Researcher: The target, a ribbon-helix-helix CopG domain-containing protein, has a lone tryptophan in a helix near its C-terminus, offering a broad aromatic face and a hydrogen-bond donor.

The target sequence is: MTTITVRIYTPLNENLEKISYQTGILKSSLILYAINDIIRNSKVNELQSISYKSDDTVRSTLRIPGVLKELLEKTAKENNLSVNSLINNAVHSFCISHWLIYL

The starting minibinder, 90 residues long, is: SDEDEKRERRIIRRQLRELVILYKELRRKMGVPSEEGSKLFDEIESNVFDFLVLMKKYREGKVSNKEYIRIGKSIAKKIAELLEEVKKLL

Folding the sequences together gives this model.
């Protein structure tokens, strides 16, 4: 296990906190799930750009398996994204998918 | 009647699901949204979340069946209107 610092755009963080409350699953676990889902299910080419104010973020420290961190960094580089941008896109995709599960 | 209300609740949920599917398609087609497109998408997302909150309140007995149907229809209408605005940007 290692750590990374993530900066989640405030509107996404608000959605994550609400999902965490609804499910009882820790926000950090939801972020890890979103990262793993986007990488392992080859969903990176379905990512959409997110336009938020760059200074309107919530900082979190995430414990992450070293292998997953390496894959995350590789995937971000291959797609010309920062690691933080890739994480925010993964979280956004997760939030949308969550809606369909509950509808 | 009770059966009419159950049917209306099912119709509202189906409509919301179809609107979210359309939202995902239009977001994919737009790619990198303009500032206007981004604001529309944010507002759509906020309304979908409002519906999820409404569903929770209904399950908890905090909202009557008639209010659930009325508010749910209003939310669906707003999302549909916002999606039409998104289409104009494509």

Modeller: All structures and binding effects here are computed, and none is measured. Each mutant is built on and compared with the template, meaning the best design so far. Substitutions are always in the binder.

Researcher: Does I21R, in helix 1, leave predicted affinity intact?

Modeller: Yes, it is about the same, and the starting design remains the template. Neither version docks convincingly, so there are no reliable contacts to compare.

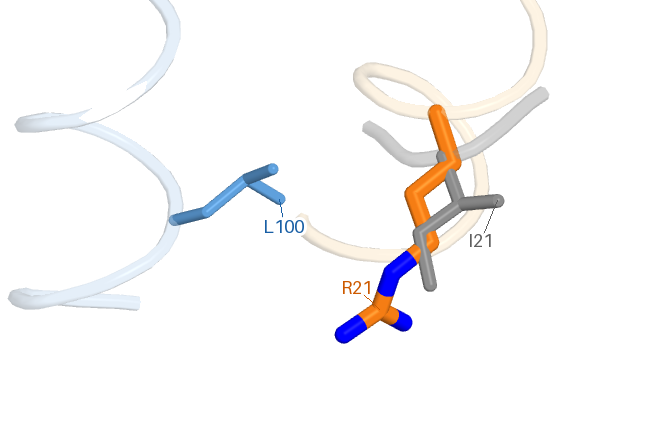
I21R near target L100, with the old side chain gray, the new one orange and target residues blue. Dashes in these pictures mark polar contacts in a single prediction; some don't hold up in repeat predictions, and the text doesn't count them.

Researcher: Does R27K, also in helix 1, weaken or strengthen binding?

Modeller: Neither; predicted binding is steady, and the template stands. One positive side chain replaces another, and the binder's placement stays uncertain.

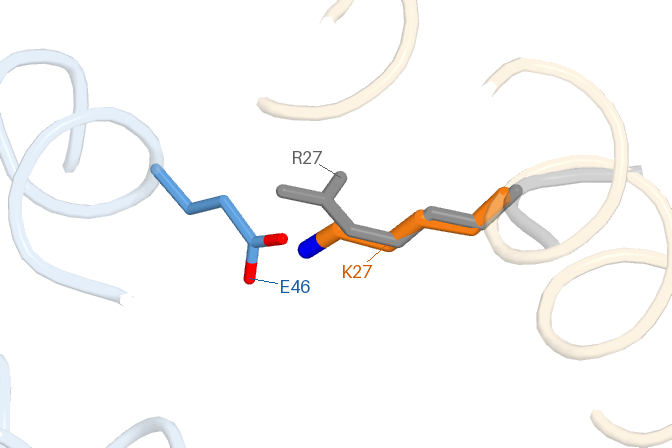
R27K with target E46, the old binder overlaid on the new pose.

Researcher: Is L16M+K24Q+F49Y a gain, a loss or neutral?

Modeller: A predicted gain, and it becomes the template. The binder now has a defined placement. In helix 1, M16 rests against target L103, and Q24 hydrogen-bonds to the backbone of target I96. In helix 2, Y49 lies against target N15, K18, I19 and the tryptophan, W99, to which it also hydrogen-bonds. Tyrosine's hydroxyl allows a bond that phenylalanine's side chain cannot make, but the substitutions arrive together, so none gets sole credit.

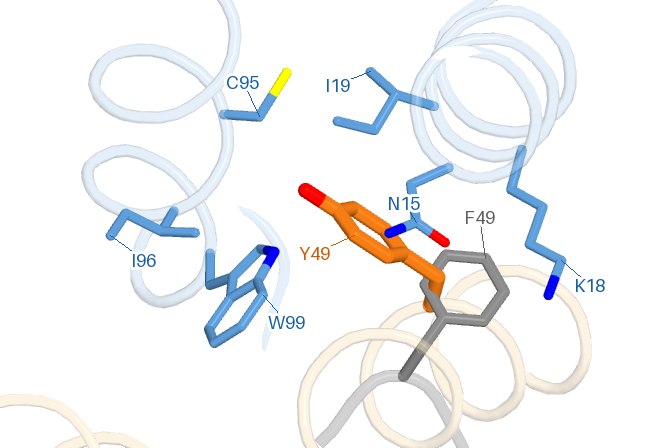
F49Y among target N15, K18, I19 and W99.

Researcher: Does affinity hold with I21L?

Modeller: Yes, the prediction hardly moves, and the template keeps I21. Both isomers present similar hydrocarbon to target L100.

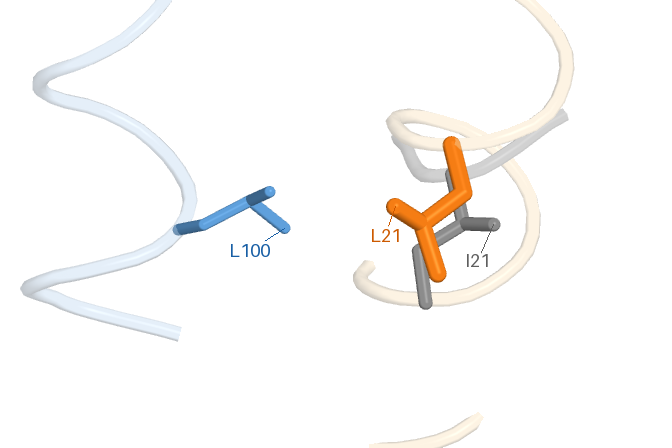
I21L beside target L100.

Researcher: Does R17W+R27S+D42Y weaken or strengthen binding?

Modeller: It weakens predicted binding and is set aside. In helix 1, W17 still meets target L100 and L103 but loses arginine's hydrogen bond to the L103 backbone. Binder S27 trades contact with target H92 for a hydrogen bond to target Q48. In helix 2, where D42 only grazes target Y52, Y42 hydrogen-bonds to it and lies against target P11, I50 and Y52. Binder P33 also reaches target I50. Added contacts evidently don't guarantee a better prediction.

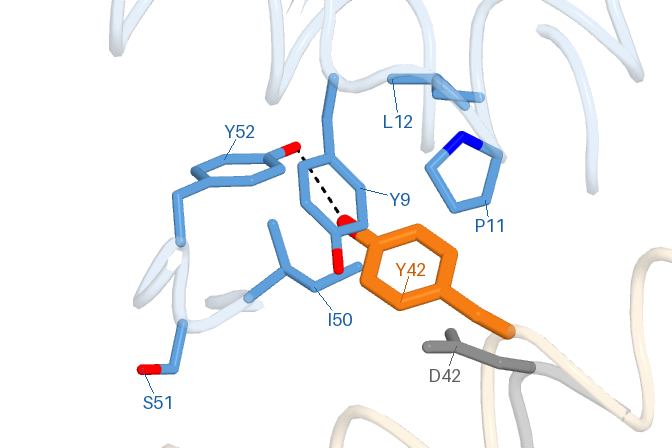
D42Y with target P11, I50 and Y52.

Researcher: How would you label Y49V: gain, loss or neutral?

Modeller: A large predicted gain, making this the template. Valine keeps contact with target N15, K18 and W99, while giving up target I19 and the hydrogen bond to W99. I infer that a compact hydrophobic side chain lets helix 2 sit more comfortably, outweighing that bond.

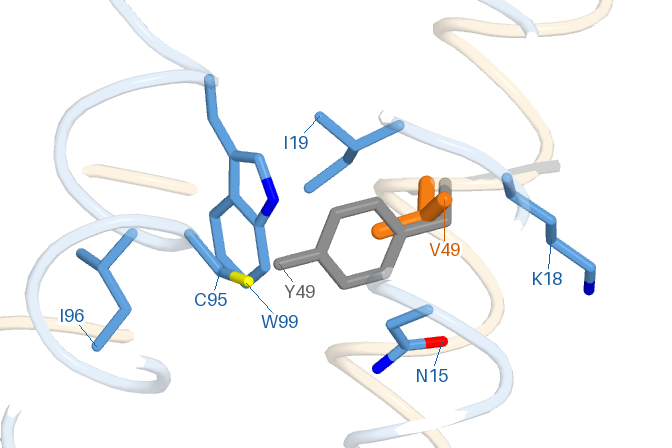
Y49V among target N15, K18, I19 and W99.

Researcher: Does R17L+R27K+D42N leave affinity intact?

Modeller: No, predicted affinity drops sharply, so the template stays. Binder L17 loses the bond to the target's L103 backbone and only brushes target L100 and L103. Binder K27 still touches target Q48 and H92, but lacks arginine's hydrogen bonds to target Q48 and the S49 backbone. Position 42 switches its bonding and packing from target Y9 to target Y52. Binder M16 and V20 also part from target L103 and L100, respectively, and binder S38 loses its bond to the target's S51 backbone. This mutant alone cannot apportion the blame.

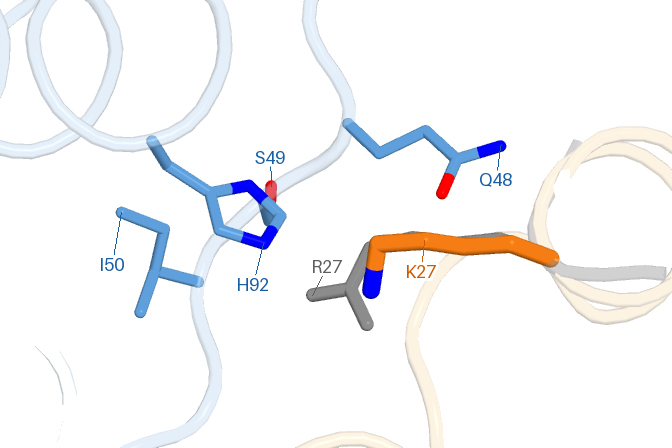
R27K with target Q48, S49, I50 and H92.

Researcher: Does V49L make binding weaker or stronger?

Modeller: Far weaker in the prediction, so valine stays. Leucine only skims target W99 and loses target N15 and K18. Farther off, binder R27 lets go of target Q48, and binder S38 of the target's S51 backbone. A slightly longer, differently branched side chain seems enough to shift the binder.

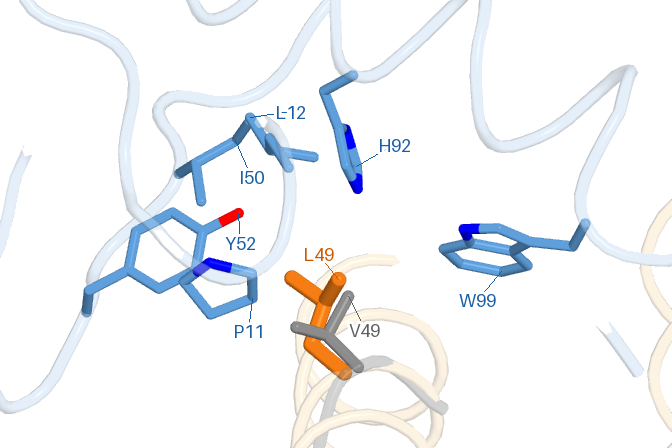
V49L with target P11, H92 and W99, the old binder overlaid on the new pose.

Researcher: Is R27K alone, on this template, a gain, a loss or neutral?

Modeller: A large predicted loss, and it is dropped. Lysine retains target H92 but loses target Q48 and the S49 backbone bond, while binder V53 leaves target K18 and Y21. Charge is conserved, so arginine's reach and forked hydrogen-bonding group probably matter. The same substitution is neutral in the starting design, plausibly because that design has no settled interface to disrupt.

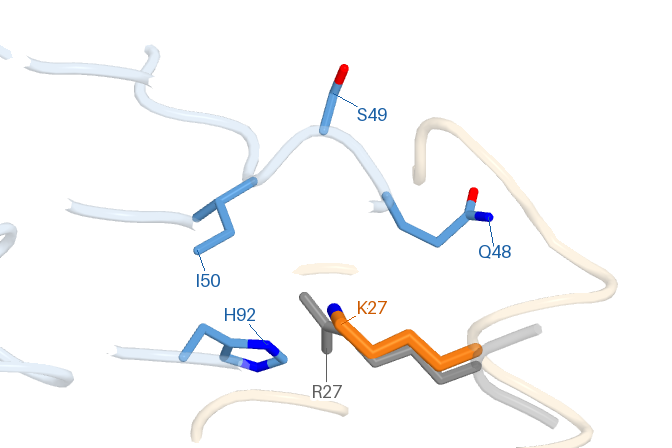
R27K beside target Q48, S49 and H92.

Researcher: Does V32I, in the loop after helix 1, leave affinity unchanged?

Modeller: No, predicted affinity actually increases, and this mutant becomes the template. Either residue only grazes target S49, and binder S38 loses its bond to the target's S51 backbone, so the contacts don't explain the gain.

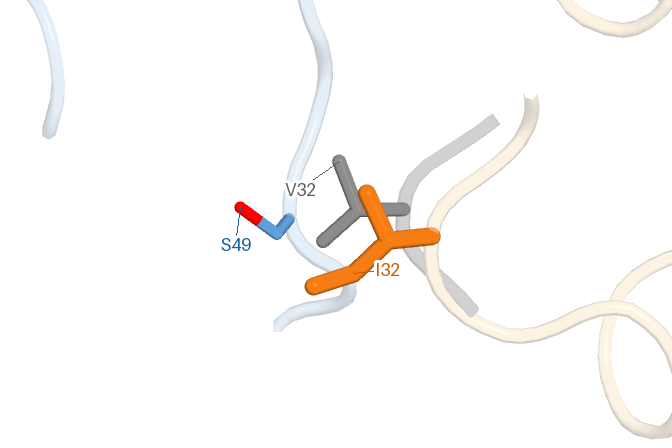
V32I near target S49.

Researcher: Does L52Y, in helix 2, weaken or strengthen binding?

Modeller: It greatly weakens predicted binding, so leucine stays. Binder L52 nestles against target Q22, W99 and L103, whereas the mutant has no dependable placement at all. The larger, rigid ring with its polar tip may not fit there.

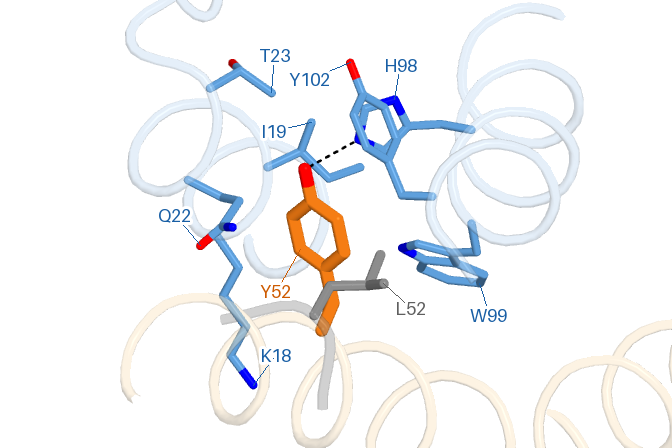
L52Y with target Q22, H98, W99 and Y102.

Researcher: Gain, loss or neutral for R13K, in helix 1?

Modeller: Neutral in the prediction, and not carried forward. Arginine's hydrogen bond to the backbone of target Y102 gives way to lysine leaning on target L103. The salt bridge between binder E35 and target K53 also disappears, at no evident cost.

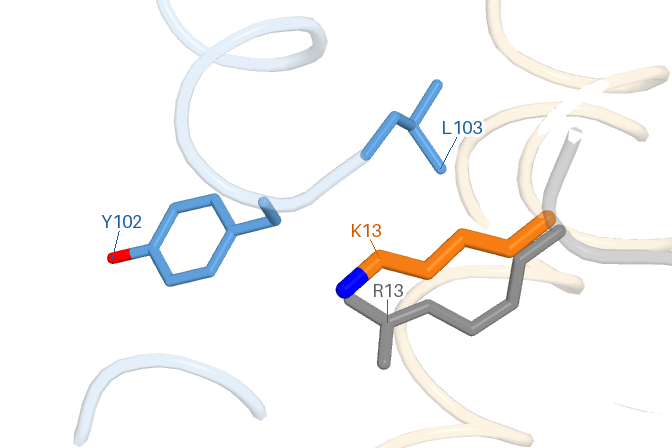
R13K beside target Y102 and L103.

Researcher: Does E3P leave affinity intact?

Modeller: Yes, predicted affinity holds, and the template is unchanged. Neither residue has a lasting contact with the target, and proline is probably tolerated because it sits at the very start of helix 1.

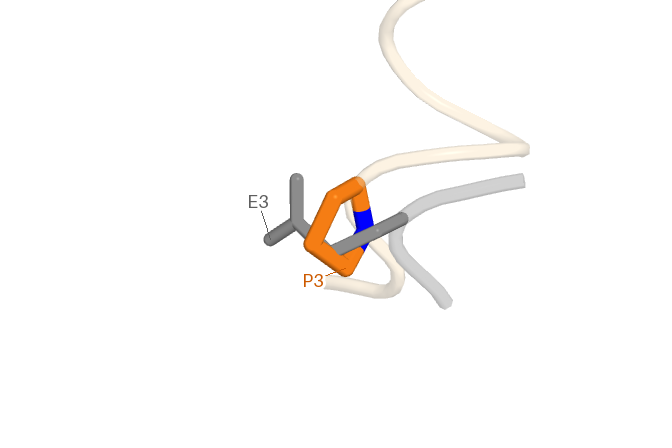
E3P, with no target residue close enough to draw.

Researcher: Does combining them as E3P+R13K+I21L weaken or strengthen binding?

Modeller: Neither; modelled binding is steady, and the template stands. Binder P3 stays off the interface, K13 again swaps the target's Y102 backbone for L103, and L21 touches target L100, which I21 does not consistently do in this template. Individually neutral substitutions add up to no benefit here.

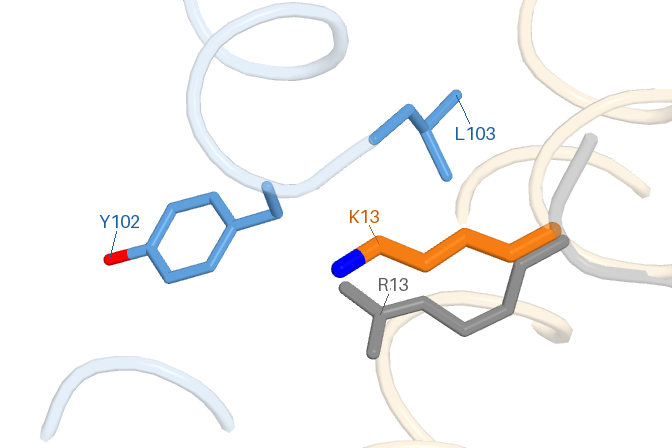
R13K in the combined mutant, with target Y102 and L103.

Researcher: Which label fits Q24K+V49Q+N65S: gain, loss or neutral?

Modeller: A large predicted loss, so it is discarded. Binder K24 rests on target I96, where glutamine only brushes target I96 and L100. Position 65, in helix 3, has no stable target contact either way. Binder Q49 keeps valine's partners, adds target I19, and hydrogen-bonds to target W99 and the N15 backbone. Binder Y23 gains a bond to target H92, but binder L52 loses target Q22, and the E35 salt bridge goes. Glutamine may be too long at 49, as leucine and tyrosine appear to be, though this mutant doesn't isolate it.

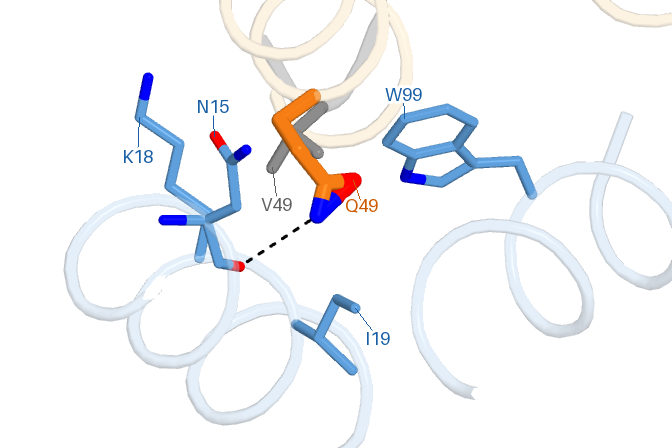
V49Q among target N15, K18, I19 and W99.

Researcher: Does affinity hold with E35D+L52E+K62R?

Modeller: No, predicted affinity drops, and the template stays. The shorter D35, in helix 2, loses the bridge to target K53. Binder E52 leaves leucine's partners, instead hydrogen-bonding to target H98 and touching target Y102. In a binder loop, R62 bonds to target Y21, which lysine only skims. Binder Y23 and R59 gain bonds to target H92 and Y102, respectively, but binder M16 loses target L103, and V20 loses target W99 and L103. The polar gains may not repay the lost hydrophobic packing, though no single substitution can be blamed.

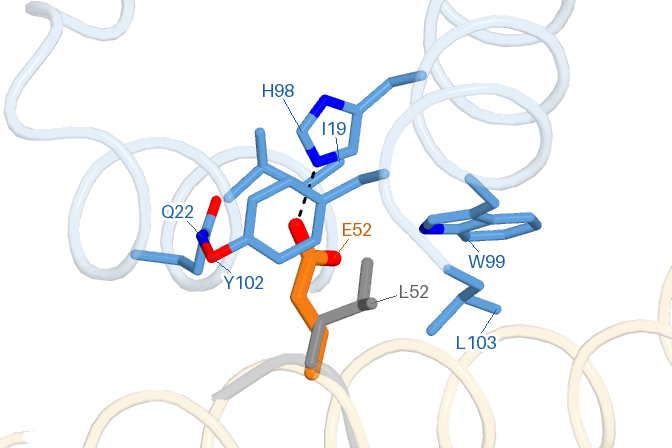
L52E with target Q22, H98, W99, Y102 and L103.

Researcher: Does E85K, in helix 3, weaken or strengthen binding?

Modeller: Neither; predicted binding is about the same, and it isn't adopted. The charge reversal lies outside the interface. Binder E35 loses its bridge to target K53 here too, suggesting that the bridge is dispensable.

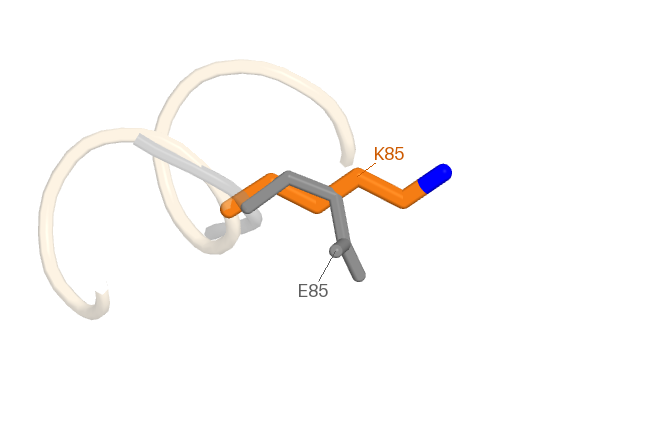
E85K, with no target residue near enough to show.

Researcher: Which design comes out best overall?

Modeller: The one carrying L16M+K24Q+V32I+F49V relative to the start. It is predicted to bind far better, with a confidently modelled interface.

Its sequence is: SDEDEKRERRIIRRQMRELVILYQELRRKMGIPSEEGSKLFDEIESNVVDFLVLMKKYREGKVSNKEYIRIGKSIAKKIAELLEEVKKLL

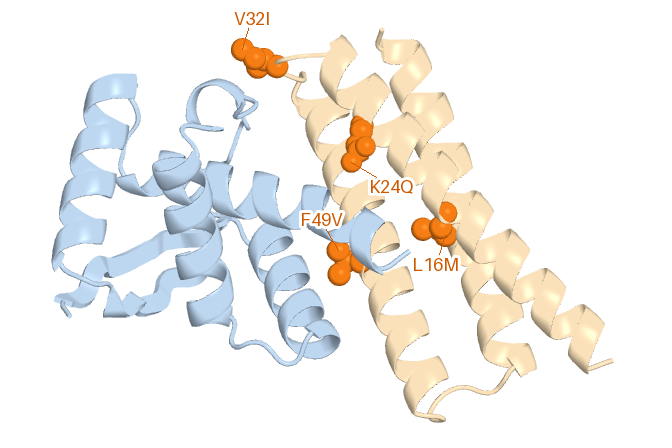
The whole final complex, with the target pale blue, the binder pale orange and side chains that differ from the start as orange spheres.

Researcher: What does this target want from a binder?

Modeller: The predictions favor closely fitted hydrophobic packing around target W99 and L103. Binder position 49 does best with compact valine against target N15, K18 and W99, and position 52 with leucine against target Q22, W99 and L103. Binder M16, V20, Y23, V48 and F51 complete that patch, though none is tested alone. Isoleucine is favored at loop position 32, for reasons the contacts don't reveal.

Among polar positions, the clearest preference is for arginine at 27, reaching target Q48 and H92. The modelled interface also has binder D42, E45 and E60 hydrogen-bonding to target Y9, H92 and Y21, respectively, and binder D50 pairing with target K18, although their individual worth is unknown. Binder positions 3, 13, 21 and 85 tolerate the substitutions tried.

The predictions argue against longer side chains at 49, tyrosine or possibly a negative charge at 52, and lysine at 27. They favor preserving the snug fit around the target's tryptophan over adding hydrogen bonds at its expense.